The target is a TIGR04255 family protein from Methanomicrobiales.

Target sequence: MQVPPHKYAHSPVDEVRVRFSFDAHAPVETIIPSPYPGWQEVREKIAEVLDSVSVNKTMHSCMLRYTDIFPLHEGDIPHDLISIAPRVPDSEFFLPSGRSSSEISVKGRNHGSMIIIRFNQENDRMFLVFEAVSDRKQEIWFDSVLEWFDYAREDIHSLFDLIVSHELIQRLS

Starting minibinder sequence: GKTLTIIVPGFGIVNDPDYTNELDLTYTGKTVTLTKISKNKKDPDDNKSITTTVELRRPIISATPEMDDDGDVKITVKVE

Here is the predicted structure of the unmutated complex.
């Protein structure tokens, strides 16, 4: 059940952010805002930016970040919708504005990244951020940079499927 | 005061002998923060951490963490 986010009637993706970090130079960031255009278009943008910024520079890391926003309906329990959300008791002791967050770090399956997953609940919304960062101990050749992004996106998508409940995915249709 | 239970997901790392688990809990006013650090004995670069912060409606009198059999952490919180 791995459906790309752009195939949903209501994509949860609010922002995709890409960063290239170089030796002796300032990093370059590119933001792809909503509406989410799908991975193929994001990948094409990454390739375009990479070709323009990598001339005569040595890249030492790159980053891919997806920020997803989900509505929190009345009666929803965040933990039942997003598994990394903390489970708190009835709202009497928990503000409706949401004052909970979680952050998890794990290694990517392809061993080329560290992935940071952040959950934050605010008001009637839940924010879920997946950030893949290349291993700082490995130099990235430009010929392999797009492949790294493909693997990072695959890892983020797999973690999304693991963390986001079937019920929440059904709401995107 | 009232007592409540907060569950912080531990992502399933409880019965792996290659990992150690450390819990660090702090609270100030209405906010409790728990960090669970799981360290892989075989791979020093493979450390997993979960940091969870919850803000309550009332000041916290006490908070005690306890890891359960699934690797989640139960925080027993007493509020004013």
């Amino acid at each position: 059940m791995q459906v790309p986010p752009h195939k949903y009637a209501h994509s949860p993706v609010d922002e995709v952010r890409v960063r290239f970090s170089f030796d002796a130079h300032a990093p370059v960031e590119t933001i792809i805002p909503s509406p989410y255009p799908g991975w193929q278009e994001v990948r094409e943008k990454i390739a375009e930016v990479l070709d323009s910024v990598s001339v005569n520079k040595t890249m030492h890391s790159c980053m891919l970040r997806y920020t997803d926003i989900f509505p929190l309906h009345e009666g929803d329990i965040p933990h039942d919708l997003i598994s990394i959300a903390p489970r708190v008791p009835d709202s009497e002791f928990f503000l409706p504005s949401g004052r909970s967050s979680s952050e998890i770090s794990v290694k990517g399956r392809n061993h080329g990244s560290m992935i940071i997953i952040r959950f934050n609940q605010e008001n009637d919304r839940m924010f879920l951020v997946f950030e893949a960062v290349s291993d700082r101990k490995q130099e990235i050749w430009f010929d392999s940079v797009l492949e790294w992004f493909d693997y990072a996106r695959e890892d983020i998508h797999s973690l999304f499927d693991l963390i986001v409940s079937h019920e929440l995915i059904q709401r995107l249709s | 005061g009232k007592t409540l239970t907060i569950i912080v997901p531990g992502f399933g790392i409880v019965n792996d002998p290659d990992y150690t688990n450390e819990l660090d809990l702090t609270y100030t006013g209405k906010t409790v923060t728990l960090t669970k650090i799981s360290k892989n004995k075989k791979d020093p670069d493979d450390n997993k951490s979960i940091t969870t912060t919850v803000e309550l409606r009332r000041p916290i009198i006490s908070a005690t963490p306890e890891m359960d059999d699934d690797g989640d952490v139960k925080i027993t919180v007493k509020v004013e």

Every structure and binding outcome here is a computed prediction, not a laboratory measurement.

## Design 1: Ile6Asn + Val79Tyr

With Ile6Asn + Val79Tyr, predicted binding is severely impaired relative to the starting sequence, which remains the baseline. The binder's Ile6 and Val79, both on strands, originally rest against target Val88 and Phe93 respectively. The variant cannot be placed reliably on the target. Adding polar groups to these greasy contacts is a plausible cause, though either change could be responsible.

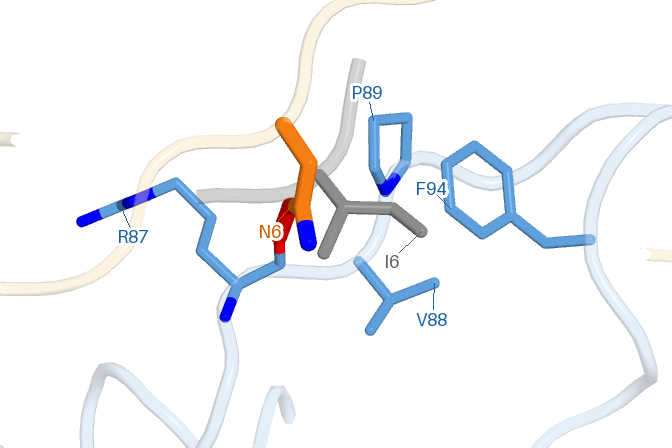
Ile6Asn, with the old side chain in gray, the new one in orange, and target Arg87, Val88, Pro89 and Phe94 in blue. Here and below, any dashes link polar atoms that lie close in one sampled model; a bond that most other predictions lack is treated as absent in the text.

## Design 2: Ile7Phe

If tested, Ile7Phe is expected to come out ahead of the baseline. Position 7 keeps its backbone hydrogen bond and packing with target Arg87, and the larger ring also reaches target His79, which probably explains the gain. Elsewhere, binder Arg57 adds a hydrogen bond to the backbone of target Glu92. Phe7 is carried forward.

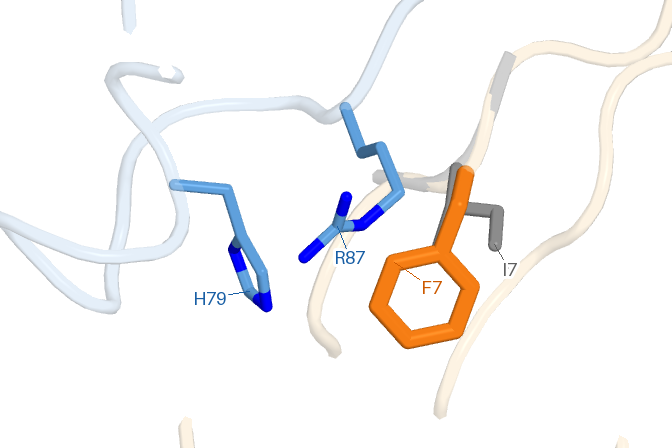
Ile7Phe beside target His79 and Arg87.

## Design 3: Thr28Ala + Lys74Val

By the model's reckoning, Thr28Ala + Lys74Val binds about as well as the baseline. Neither strand position has a lasting contact with the target before or after, and the changes are left behind.

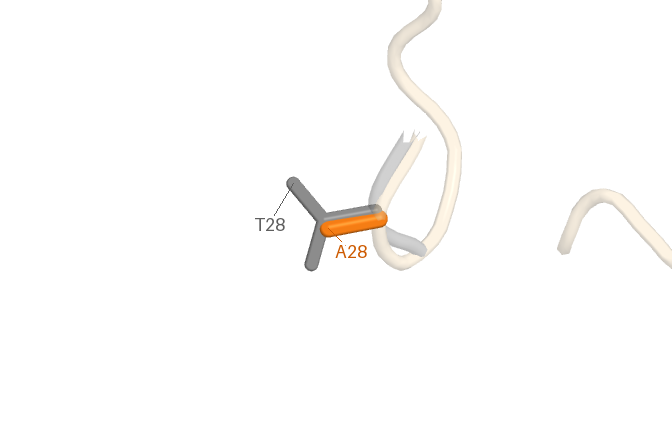
Thr28Ala, with no target residue near enough to show.

## Design 4: Ile6Asp + Asp45Gln + Thr51Tyr

In predicted binding, Ile6Asp + Asp45Gln + Thr51Tyr badly underperforms the baseline and is dropped. Beforehand, binder Ile6 sits against target Val88, Asp45 grazes target Lys137, and Thr51 pairs its backbone with target Glu103. Afterward, no dependable bound arrangement emerges. The cost of burying a charge against Val88 makes Asp6 a suspect, but the other changes may contribute.

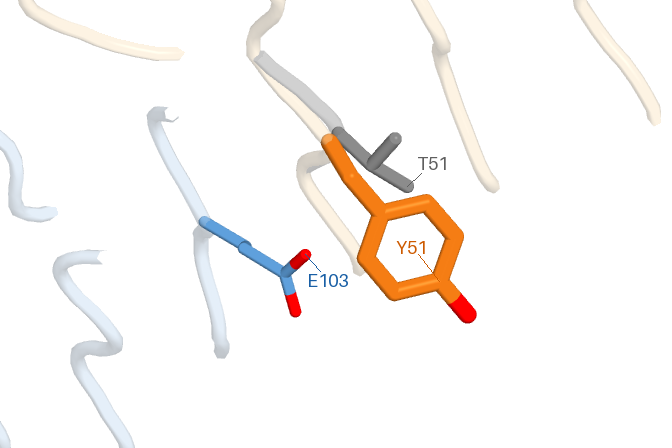
Thr51Tyr beside target Glu103.

## Design 5: Ile50Gln + Arg57Val

Set against the baseline, Ile50Gln + Arg57Val shows superior computed binding, and both changes are kept. Gln50 lies against target Ile104 as isoleucine did. In a binder loop, Val57 retains the backbone hydrogen bond to target Phe93 and packing with Phe93 and Leu95, while trading Glu92 contacts for Phe94. A compact hydrophobic residue may suit that nonpolar patch, although its effect cannot be separated from that of Gln50.

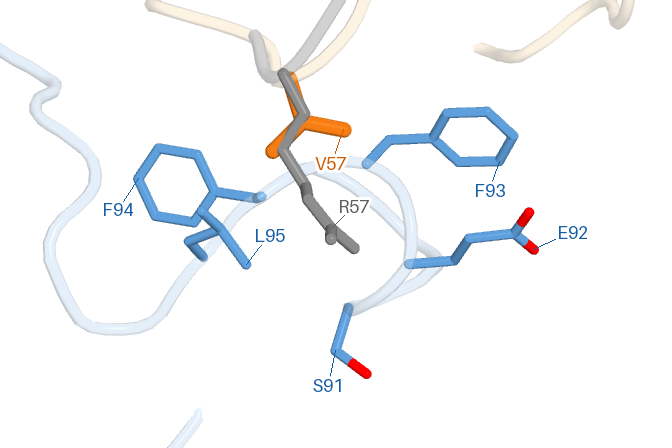
Arg57Val beside target Glu92, Phe93, Phe94 and Leu95.

## Design 6: Asp45Ala + Leu56Met

Asp45Ala + Leu56Met appears detrimental to predicted binding, so the baseline stands. Ala45 gives up a salt bridge to target Lys137. Leu56 only brushes target Val88 and Phe93, whereas Met56 settles against target Phe94, as binder Leu4 and Ile6 now do too. Meanwhile, binder Arg58 loses its salt bridge to target Glu92. The extra packing apparently fails to repay the lost charge pairs.

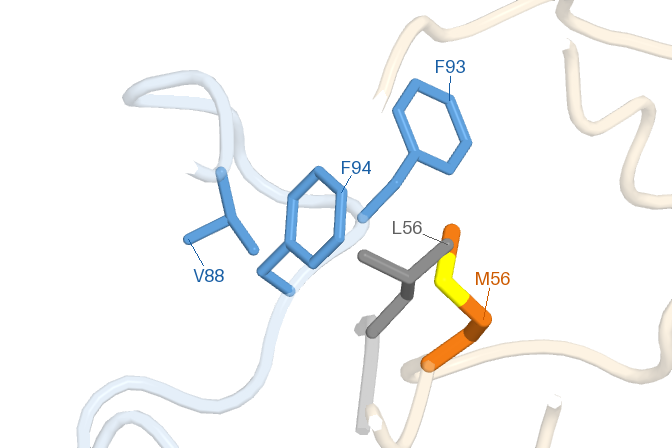
Leu56Met with target Val88, Phe93 and Phe94.

## Design 7: Asn47Arg + Leu56His

Under Asn47Arg + Leu56His, modelled binding is impaired, and neither change is kept. Position 47 stays at the fringe of target Ser105 and Val106. His56 and binder Leu4 pick up target Phe94, and the salt bridge from binder Arg58 to target Glu92 disappears again. Seeing this trade twice suggests that replacing Leu56 unsettles its loop, though neither design changes it alone.

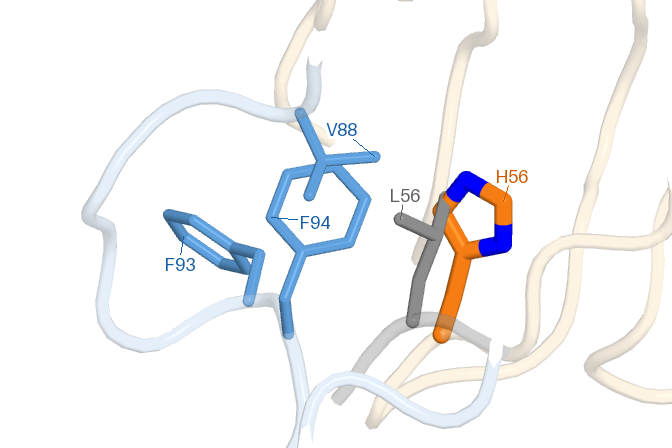
Leu56His with target Val88, Phe93 and Phe94.

## Design 8: Ile6Val + Asn21His + Lys74Val

Ile6Val + Asn21His + Lys74Val is predicted to finish ahead of the baseline, and replaces it. By this stage Ile6 only skims target Arg87 and Val88, while Val6 packs against Val88. Positions 21 and 74 make no steady target contact either way. A better fit for the shorter hydrophobic side chain is plausible, but the gain belongs to the trio.

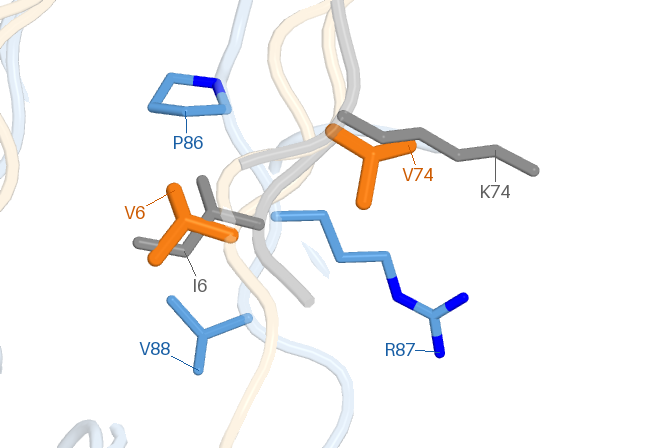
Ile6Val and Lys74Val, shown with target Pro86, Arg87 and Val88.

## Design 9: Asn47Thr + Lys48Gln + Ser49Phe

The model rates Asn47Thr + Lys48Gln + Ser49Phe about as good a binder as the baseline, which stays. Thr47 remains peripheral, and Gln48 adds target Ile104 to the existing Val106 contact. Phe49 keeps the backbone pairing with target Ser105 and adds another hydrogen bond to it. Both bonds use the binder's backbone, so the new ring may have little to offer.

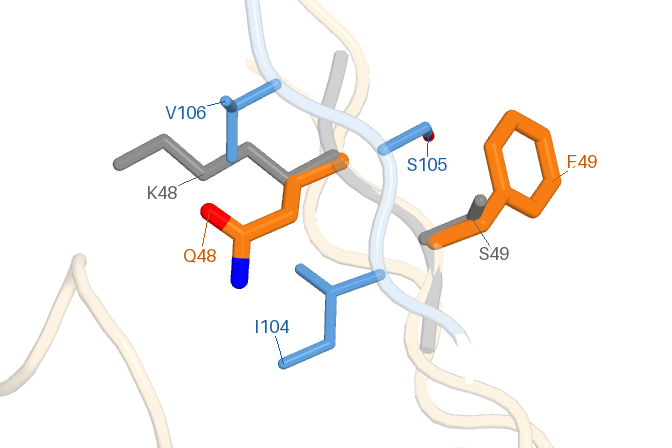
Ser49Phe and Lys48Gln along target Ile104, Ser105 and Val106.

## Design 10: Thr28Val

The predicted binding of Thr28Val parallels the baseline, and the change is not adopted. Neither side chain engages the target. Binder Glu55 loses its packing against target Arg99, at no apparent cost.

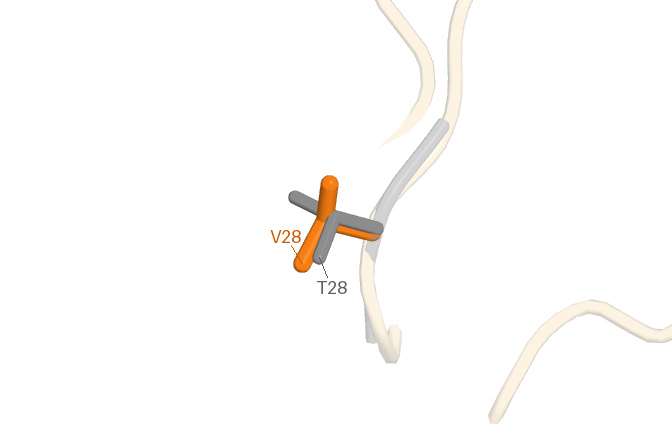
Thr28Val, with no target residue close enough to draw.

## Design 11: Val6Ile + Pro9Lys

Compared with the baseline, Val6Ile + Pro9Lys has inferior computed binding and is discarded. Position 6 still meets target Val88. Pro9, however, nestles against target His79, Ile84 and Ala85, while Lys9 hardly reaches His79 and Ser83. Binder Phe11 also loses target Ile84 and Ile117, and binder Thr52 loses its hydrogen bond to target Ser102. Rigid proline may hold its loop in a useful shape, though the return to Ile6 could also matter.

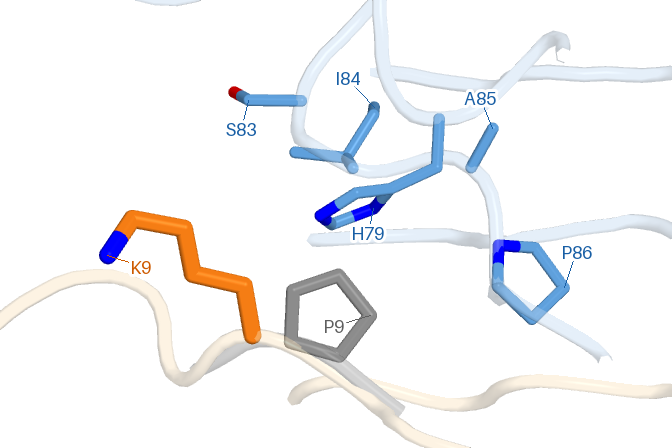
Pro9Lys near target His79, Ser83, Ile84 and Ala85.

## Design 12: Asp45Gly + Asp46Pro + Gln50Leu

Asp45Gly + Asp46Pro + Gln50Leu appears highly detrimental to modelled binding and is rejected. Both aspartates lightly touch target Lys107; Gly45 loses that contact, while Pro46 presses against the lysine. Leu50 still meets target Ile104. Elsewhere, binder Phe11 loses target Ile117, and binder Arg58 loses its salt bridge to target Glu92. These contacts do not fully explain so large a drop. Glycine and proline may distort the start of the strand, or removing two negative charges near Lys107 may hurt.

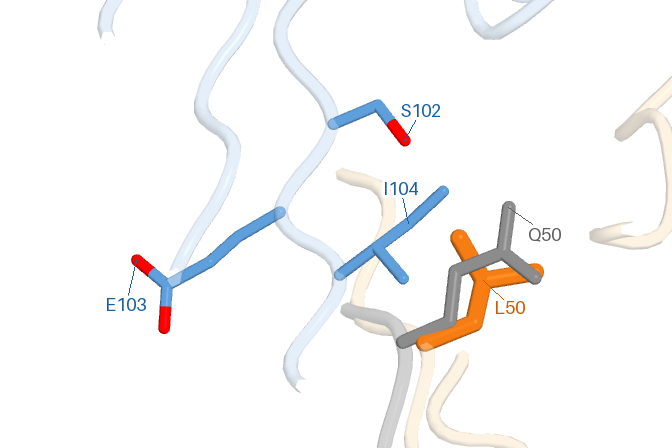
Gln50Leu beside target Ser102, Glu103 and Ile104.

## Design 13: Val57Leu

With Val57Leu, predicted binding is preserved. Leucine keeps the backbone hydrogen bond and packing with target Phe93, exchanging target Leu95 for Phe94. This looks like an even swap of hydrophobic contacts, and the baseline retains Val57.

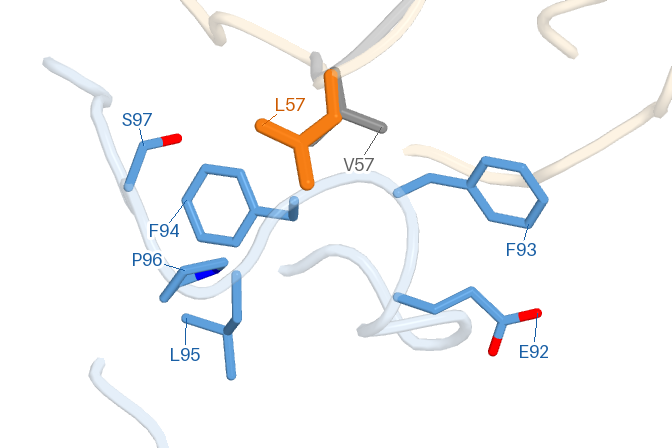
Val57Leu beside target Phe93, Phe94 and Leu95.

## Design 14: Gly10Arg + Lys48Gln

In a test, Gly10Arg + Lys48Gln would be expected to beat the baseline, and both changes are carried forward. Loop position 10 has no stable target contact before or after, and Gln48 rests on target Val106 as lysine did. The contacts do not explain the gain.

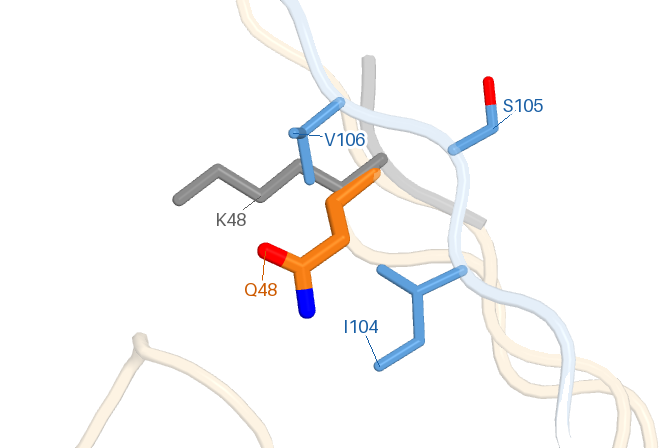
Lys48Gln beside target Ile104, Ser105 and Val106.

## Design 15: Phe11Ala

According to the model, Phe11Ala is a weaker binder than the baseline. Phe11 reaches from its loop into a hydrophobic cluster of target Ile84, Ile104, Val106, Ile117, Leu162 and Ile163. Alanine touches only Ile104, probably leaving much of that space unfilled. Phe11 stays.

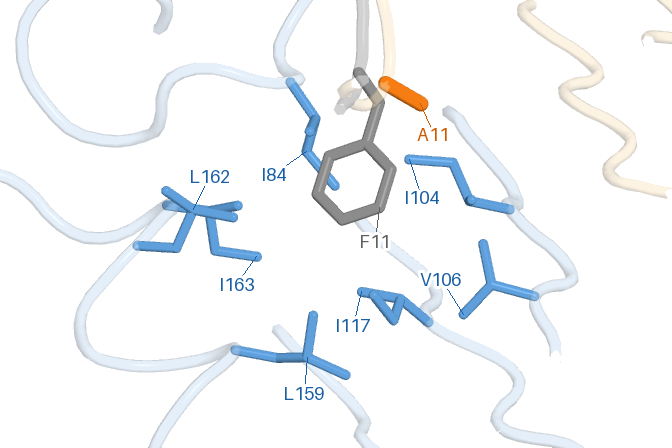
Phe11Ala among target Ile84, Ile104, Val106, Ile117, Leu159, Leu162 and Ile163.

## What this target wants

Design 14 is the best overall, with far better predicted binding than the start. It carries Ile6Val + Ile7Phe + Gly10Arg + Asn21His + Lys48Gln + Ile50Gln + Arg57Val + Lys74Val.

Final sequence: GKTLTVFVPRFGIVNDPDYTHELDLTYTGKTVTLTKISKNKKDPDDNQSQTTTVELVRPIISATPEMDDDGDVVITVKVE

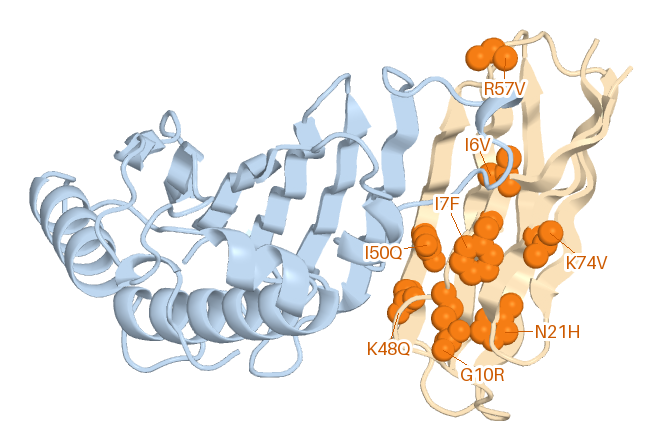
The final complex, with the target in pale blue, the binder in pale orange, and side chains that differ from the start as orange spheres.

The predictions favor a binder that combines backbone pairing with hydrophobic packing. Binder Ser49, Thr51, Thr53 and Glu55 pair along target Ser105, Glu103, Ser101 and Arg99. Among the binder's side chains, the preference is for an aromatic ring at 7 against target His79 and Arg87, a bulky hydrophobic group at 11, and probably proline at 9. A small nonpolar residue at 6 seems to suit target Val88. Valine or leucine serves at 57, joining binder Leu4 and Val79 around target Phe93.

The predictions argue against shrinking Phe11. Less certainly, because these changes come in groups, they disfavor polar or charged residues at 6, the glycine and proline pair at 45 and 46, and replacing Leu56. They also favor keeping the salt bridge from binder Arg58 to target Glu92, since every design that loses it fares worse, even when it gains packing nearby.